The target is a DUF1905 domain-containing protein from Actinomycetes, or possibly one domain of it.

Target sequence: MIGIGLAVEFRTGCEGLGSVVVEWAFDGEVIEWRGPAPYFFVAMPEADSAELKEEARSLIYWGQIPVLVIIGGTEFRTALFPRGGRYLVPLKDAVRHAESIGEGDTVAVVLRPAPKGS

The site combines a charged helical stretch (Lys53, Glu54, Arg57), a loop from Ile60 to Gln64, and strands bearing Trp33, Tyr39, Phe41, Phe81 and Pro90, with Arg34 in an adjoining loop. The binder is a 121-residue nanobody.

Starting sequence: QWQLVESGGGLVQAGGSLRLSCTASGFTSSNLAFAWYRQTAGNEREWVAFIDDDGEIDYAKSVKGRFTISRDNAKNTVYLQMNSLKPEDTAVYYCATSERFFYFMDKTPYWGQGTPVTVSS

Predicted starting complex, target first:
């Protein structure tokens, strides 16, 4: 039911026997944010965002977390922006065109923290 | 020409308070984020607090609950209220600013000259 934080949250990655790579998987609706320039984003669920923040705290730079993202067949690097208890995943033009993504679409996202430059 | 002018540093007893200010001028962007960093001799600058142009805020764990960052957009000024100060908070405090979307625009931050804070035990 539920018209609530409707992205379905999955954790993907090796079971946490210590320092394992943790990935987040969720579904989210593509939204436009920050009007004048057409910025399109998918928001992480609040619980995922809080968990990611704590897992990636050493990578936070100016409020942002560098990540590697997979949507469909496209893998890309970007930085997450904090907003209202959630992190926003920017969707560049190239990604949207490659995956035929438009505003209002629901997309399945997998991401993990990834230091800039790698 | 841009400027970042920090003020409010000084000498204070442990348990005391100080309020730092940083006023930005001469920047072409109105979408500035601000951060406070601090540096002790022989160490790299340490991030302390962050506030963006939407008002999102975060703190280093060592200062959370004791320090409060805020901004006055009309004055283009950011503040750091430092309460319950400890000798370990002794450092030169730097104001820094950058445009939002900094990470994927590959811009370097702009730094102030620093304001010294000494917390005596």
């Amino acid at each position: 039911m539920i018209g609530i934080g409707l992205a379905v949250e999955f954790r993907t990655g090796c079971e946490g026997l210590g320092s394992v790579v943790v990935e987040w998987a969720f579904d989210g609706e593509v939204i436009e944010w920050r009007g004048p320039a057409p910025y399109f984003f998918v928001a992480m669920p609040e619980a995922d965002s809080a968990e990611l923040k704590e897992e990636a705290r050493s990578l936070i730079y100016w409020g942002q977390i560098p990540v590697l993202v997979i949507i469909g067949g496209t893998e890309f690097r970007t930085a997450l922006f904090p907003r209202g208890g959630r992190y926003l995943v920017p969707l560049k033009d190239a990604v949207r065109h490659a995956e035929s993504i438009g505003e209002g679409d629901t997309v399945a996202v997998v991401l993990r923290p990834a230091p800039k430059g790698s | 020409q841009w400027q970042l002018v920090e003020s409010g540093g000084g000498l204070v007893q442990a348990g005391g308070s100080l309020r730092l200010s940083c006023t930005a001028s001469g920047f072409t962007s109105s979408n500035l984020a601000f951060a406070w960093y601090r540096q002790t001799a022989g160490n790299e600058r340490e991030w302390v607090a962050f506030i963006d142009d939407d008002g999102e805020i975060d703190y280093a764990k060592s200062v959370k609950g004791r320090f409060t960052i805020s901004r006055d957009n009309a004055k283009n000024t950011v503040y750091l209220q430092m309460n319950s100060l400890k000798p370990e908070d002794t450092a030169v405090y730097y104001c820094a600013t950058s445009e939002r979307f900094f990470y994927f625009m590959d811009k370097t931050p702009y730094w102030g000259q620093g304001t010294p804070v000494t917390v005596s035990s």

Both chains are numbered sequentially, without an antibody scheme. All structures here are computed, and each effect on binding is a prediction drawn from the modelled interface, not a measurement.

The first design makes two edits, D52F and F104E, and the predicted verdict is strongly destabilizing for binding. Binder Asp52 in CDR2 only grazed target Pro82, while Phe104 in CDR3 lay against target Lys92. A glutamate might seem a natural partner for that lysine, but the variant cannot be placed reliably, so neither edit can be singled out. The starting design stays.

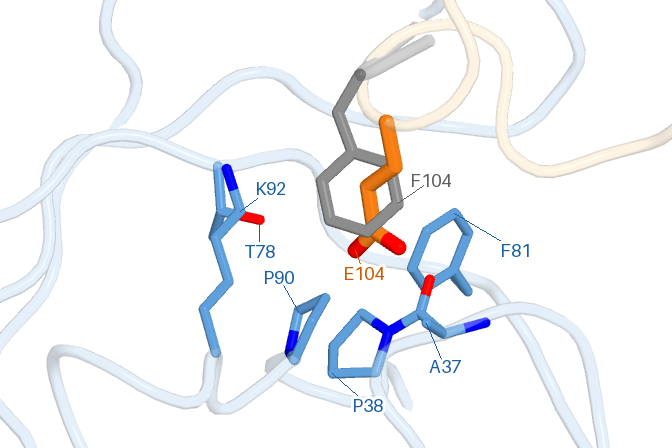
Binder F104E near target Phe81, Pro90 and Lys92, with the old side chain gray, the new one orange and target residues blue. In every panel, a dashed line is a polar contact in that particular model; the text counts only contacts that most of the models share.

In the S98I, F101A and M105F variant, the predicted interaction is strengthened. Binder Ile98 keeps the serine's contact with target Trp62 but offers more nonpolar surface. Ala101 gives up target Phe41 and Phe81 and makes a backbone hydrogen bond to target Gln64. Where binder Met105 had no steady partner, Phe105 meets target Tyr61, Gln64, Ile65, Pro66 and Ala79. Better packing around this loop probably helps, and all three edits carry forward together.

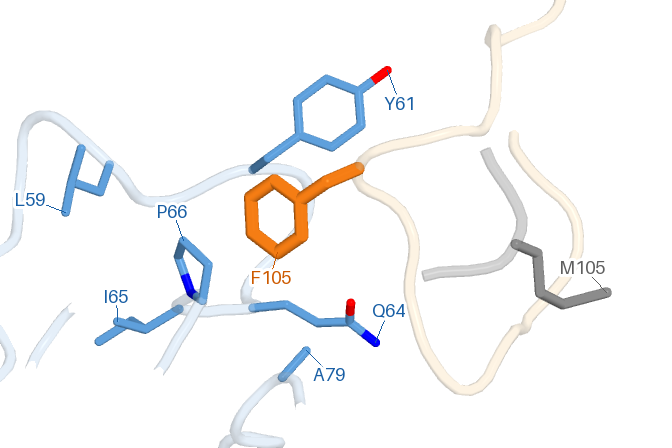
Binder M105F among target Tyr61, Gln64, Ile65 and Pro66, with the old binder overlaid on the new pose.

With F102P, the binder's modelled hold is looser. Binder Phe102 touched target Tyr39, Phe81 and Pro90; proline keeps the first two and trades Pro90 for Phe41. Next door, binder Tyr103 leaves target Thr78 and Ala79 for Pro90, Leu91 and Lys92. Proline's restricted backbone may be rearranging CDR3 unfavorably, and the edit is dropped.

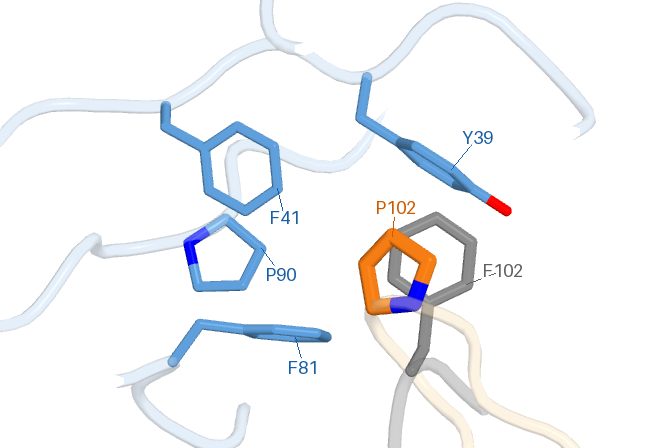
Binder F102P beside target Tyr39, Phe41, Phe81 and Pro90.

F104I is a predicted gain for binding. Both side chains rest on target Tyr61, Trp62 and Gln64, with the same backbone hydrogen bond to Gln64. The smaller, branched residue may fit more comfortably, but the contacts do not explain the difference. The edit joins the best design so far.

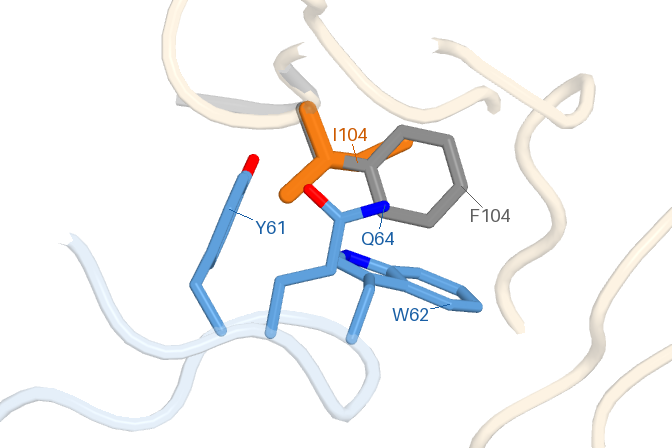
Binder F104I against target Tyr61, Trp62 and Gln64.

In the D106M variant, the computed hold is weaker. Binder Asp106 formed a salt bridge with target Lys116, which the uncharged methionine only brushes. The charge pair seems useful in this pose, and the aspartate stays.

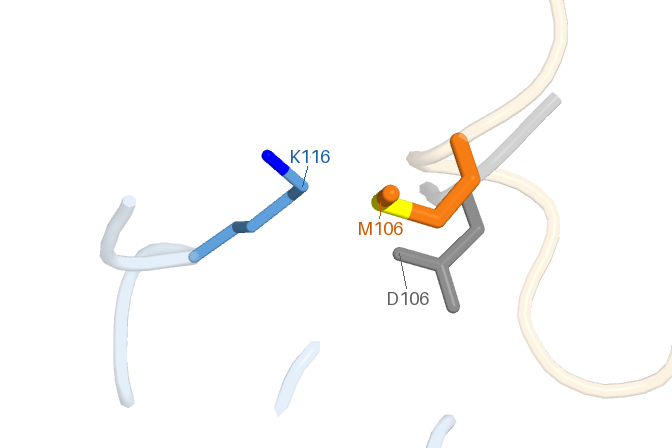
Binder D106M beside target Lys116.

Following E56D, D58S and I98T, the nanobody is predicted to bind more weakly. Binder Asp56 preserves the contacts with target Pro82, Arg83 and Gly84, and Thr98 still meets target Trp62. Ser58, however, loses the salt bridges to target Lys53 and Arg57, and binder Lys64 replaces Lys61 opposite target Glu54. Removing an acid from that basic patch is a plausible cause, though not isolated. None of these edits is kept.

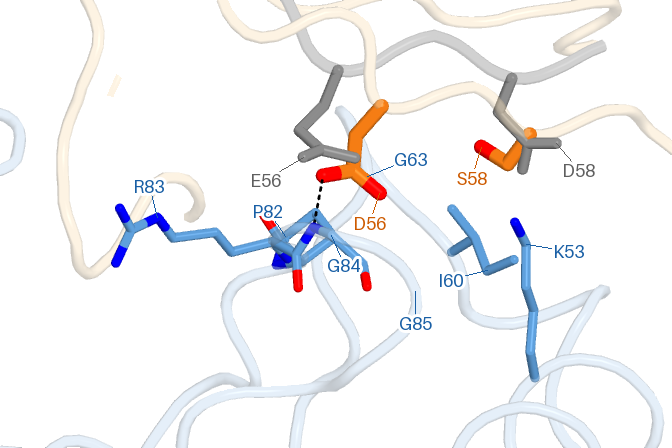
Binder E56D and D58S with target Lys53, Ile60, Pro82, Arg83 and Gly84.

For F50L with Y103L, the computed verdict is destabilizing for binding. Binder Leu50 still reaches target Trp62 but no longer Gly63, and Leu103 loses the tyrosine's packing on target Thr78 and Ala79. Backbone hydrogen bonds from CDR3 to target Gln64 also disappear. Leucine may be too small to replace one or both rings, and both aromatics remain.

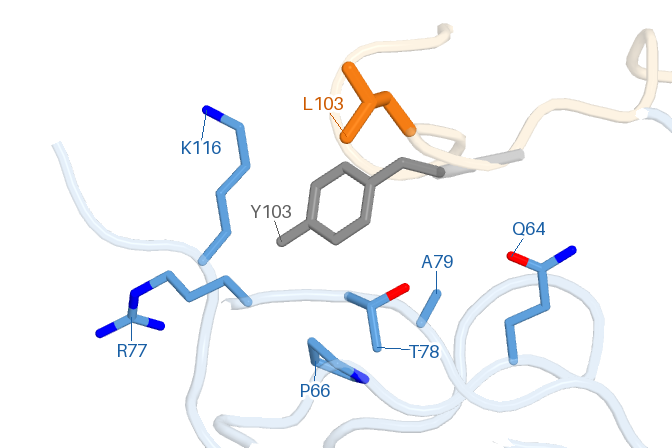
Binder Y103L near target Gln64, Thr78 and Ala79.

In the F50R variant, the predicted interaction is greatly weakened. Binder Phe50 lay against target Trp62 and Gly63, whereas arginine yields no dependable pose. Burying a charge beside that tryptophan is probably costly, and the edit is discarded.

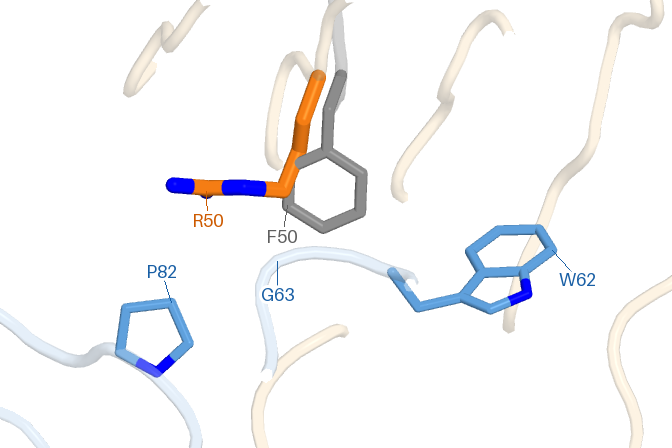
Binder F50R with target Trp62, Gly63 and Pro82.

With E56D, D58S and D106G, the expected hold is looser. Binder Asp56 now pairs with target Lys53 but lets go of Arg83 and Gly84. Ser58 again forfeits the bridges to the target helix, and Gly106 loses target Lys116. The new charge pair apparently cannot make up for these losses, so the best design so far is unchanged.

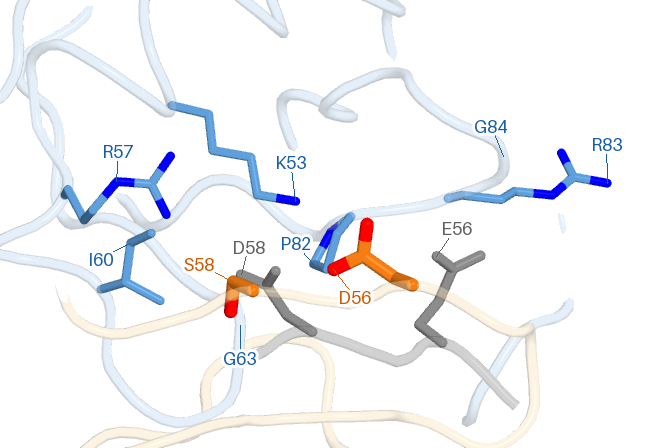
Binder E56D and D58S near target Lys53, Arg57 and Pro82.

F102G together with D106R is a predicted gain for binding. Binder position 102 gives up packing on target Pro90 and Lys92 for a backbone hydrogen bond to Arg34, while Arg106 loses the bridge to target Lys116 and finds no steady partner. The pose shifts: binder Asp53 pairs with target Arg34, binder Arg100 lies against that same arginine, and binder Tyr103 moves to target Trp33. Glycine's flexibility, release of the old salt bridge, or both may permit the move. Both edits carry forward.

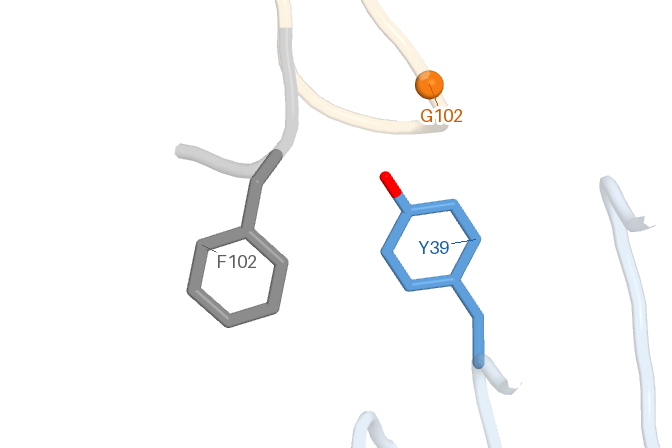
Binder F102G near target Tyr39, with the old binder overlaid on the new pose.

In the A33Y, A35I and F50L variant, the modelled hold is much weaker. Binder Ala33 and Ala35 in CDR1, along with Phe50, all bordered target Trp62, and the variant has no trustworthy placement. Enlarging the alanines probably fills space the tryptophan needs, although losing the phenyl ring may contribute. All three edits are dropped.

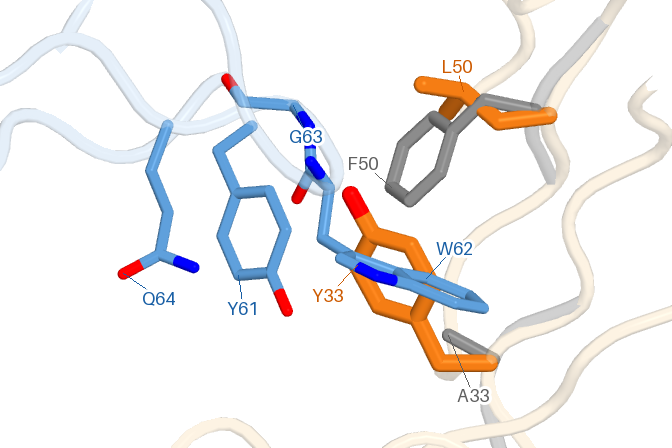
Binder A33Y and F50L around target Tyr61, Trp62 and Gly63, overlaid on the earlier pose.

Following D53Q, the nanobody is expected to bind far more weakly. Binder Asp53 formed a salt bridge with target Arg34; neutral glutamine makes no lasting contact, and the bridge from binder Asp54 to that arginine goes too. This single edit suggests that the negative charge anchors this side of the interface, and the aspartate is retained.

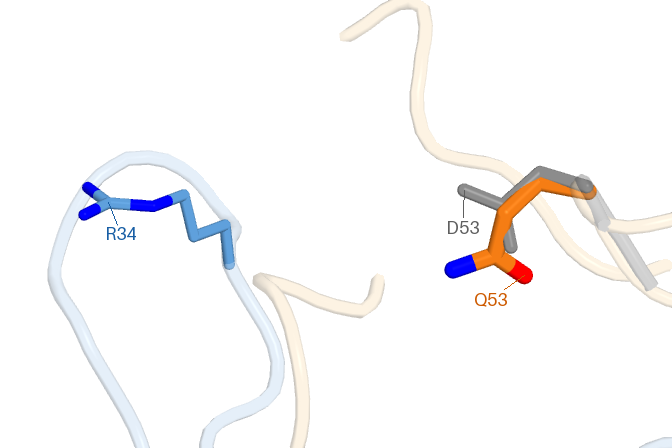
Binder D53Q beside target Arg34.

For A33W with P109Y, the predicted verdict is severely destabilizing for binding. Binder Ala33 and Pro109 both touched target Trp62, and with bulky aromatics there no reliable pose emerges. Crowding of the tryptophan is again the likely reading. Neither edit is kept.

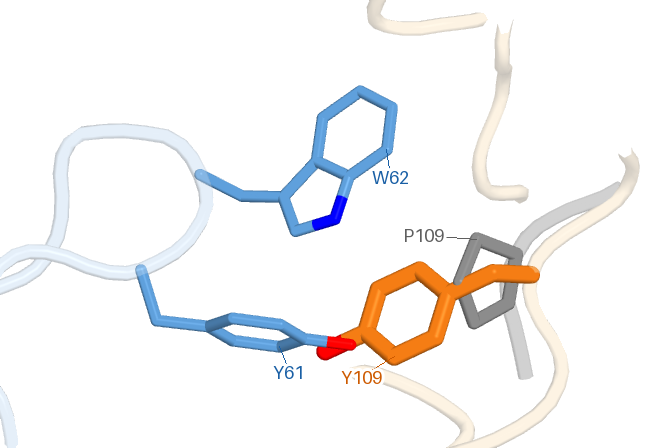
Binder P109Y near target Tyr61 and Trp62, overlaid on the earlier pose.

In the F50H, R100G and F105N variant, the computed interaction is sharply weakened. Binder Phe50 and Phe105 both contacted target Trp62, and binder Arg100 leaned on target Arg34. Polar replacements probably make a poorer pocket for the tryptophan, but the pose is too uncertain to interpret and the edits cannot be separated. They are set aside.

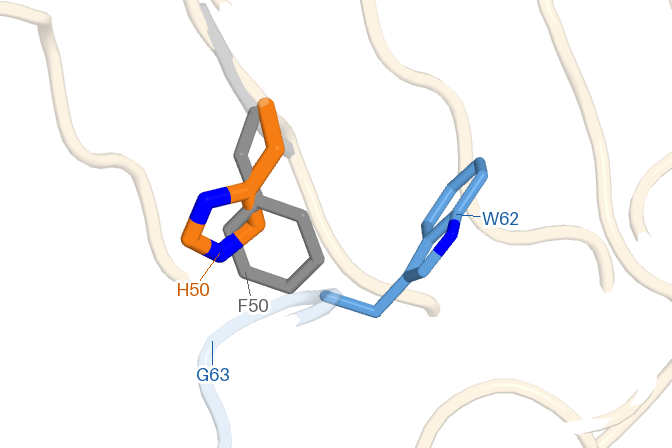
Binder F50H near target Trp62 and Gly63, overlaid on the earlier pose.

With Y103D, the predicted hold is far looser. In the best design so far, binder Tyr103 nestles among target Trp33, Arg34, Tyr39, Phe41, Phe81 and Pro90. Aspartate instead pairs with target Lys116, the pose shifts, and the CDR2 bridges to target Arg34 break. A small acid seems a poor substitute for a ring in this largely aromatic patch, so tyrosine stays.

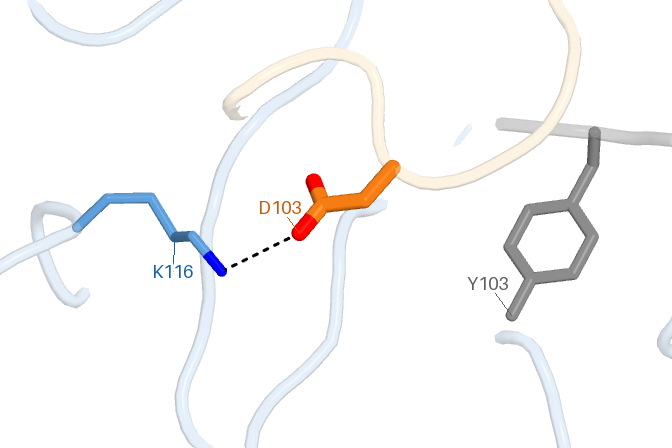
Binder Y103D with target Lys116, with the old binder overlaid on the new pose.

R100G alone is a large predicted loss for binding. Binder Arg100 lay against target Arg34 despite their like charges, and glycine scarcely reaches it. Binder Gly102 switches its hydrogen bond to target Gln64, and binder Tyr103 slips from target Trp33 and Arg34 back to Thr78 and Ala79. Arginines can stack when nearby acids offset their repulsion, so this one may hold CDR3 in position. It is retained.

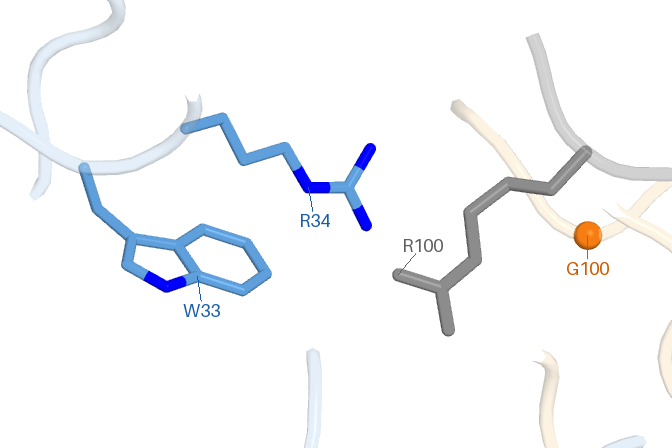
Binder R100G beside target Trp33 and Arg34.

In the E56D, G102P and K107P variant, the modelled hold is much weaker. Binder Asp56 only skims target Pro82, losing Arg83 and Gly84. Pro102 touches target Trp33 and Tyr39 but lacks the hydrogen bond to Arg34, while Pro107 engages target Tyr61, which the lysine hardly reached. The pose shifts, and CDR2 salt bridges move from target Arg34 to Arg83. Losing that anchor may outweigh the new contacts, and the edits are not kept.

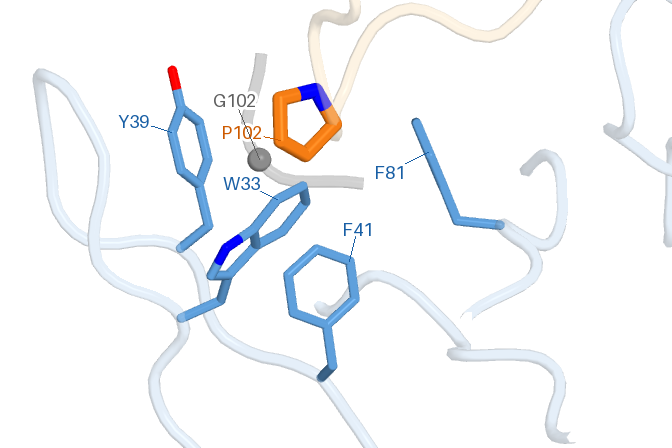
Binder G102P near target Trp33, Tyr39, Phe41 and Phe81, with the old binder overlaid on the new pose.

The best design overall carries S98I, F101A, F102G, F104I, M105F and D106R. It is predicted to bind far better than the start, with a confidently modelled interface.

Final sequence: QWQLVESGGGLVQAGGSLRLSCTASGFTSSNLAFAWYRQTAGNEREWVAFIDDDGEIDYAKSVKGRFTISRDNAKNTVYLQMNSLKPEDTAVYYCATIERAGYIFRKTPYWGQGTPVTVSS

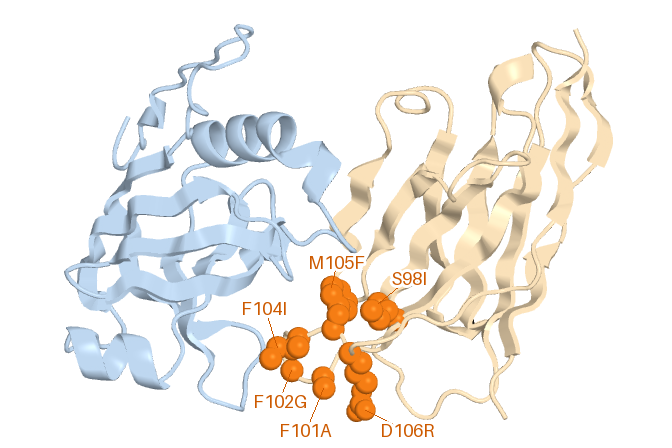
The final complex, with the target pale blue, the binder pale orange and side chains that differ from the start as orange spheres.

The predictions favor a binder that encloses target Trp62 in a nonpolar pocket: small Ala33, Ala35 and Ala96, compact Pro109, and hydrophobic Phe50, Ile98 and Phe105. They also favor holding target Arg34 with binder Asp53, Asp54, Arg100 and the backbone of Gly102, while binder Tyr103 fills the neighboring aromatic patch. Elsewhere, binder Asp58 and Lys61 complement the charges on the target helix, and binder Glu56 reaches the backbone of target Gly84.

They disfavor bulk or charge in the tryptophan pocket, neutral residues in place of binder Asp53 or probably Asp58, proline at binder position 102, and removal of the binder's Arg100 side chain or Tyr103 ring. The salt bridge to target Lys116 appears useful in the earlier pose but dispensable once CDR3 settles against target Arg34.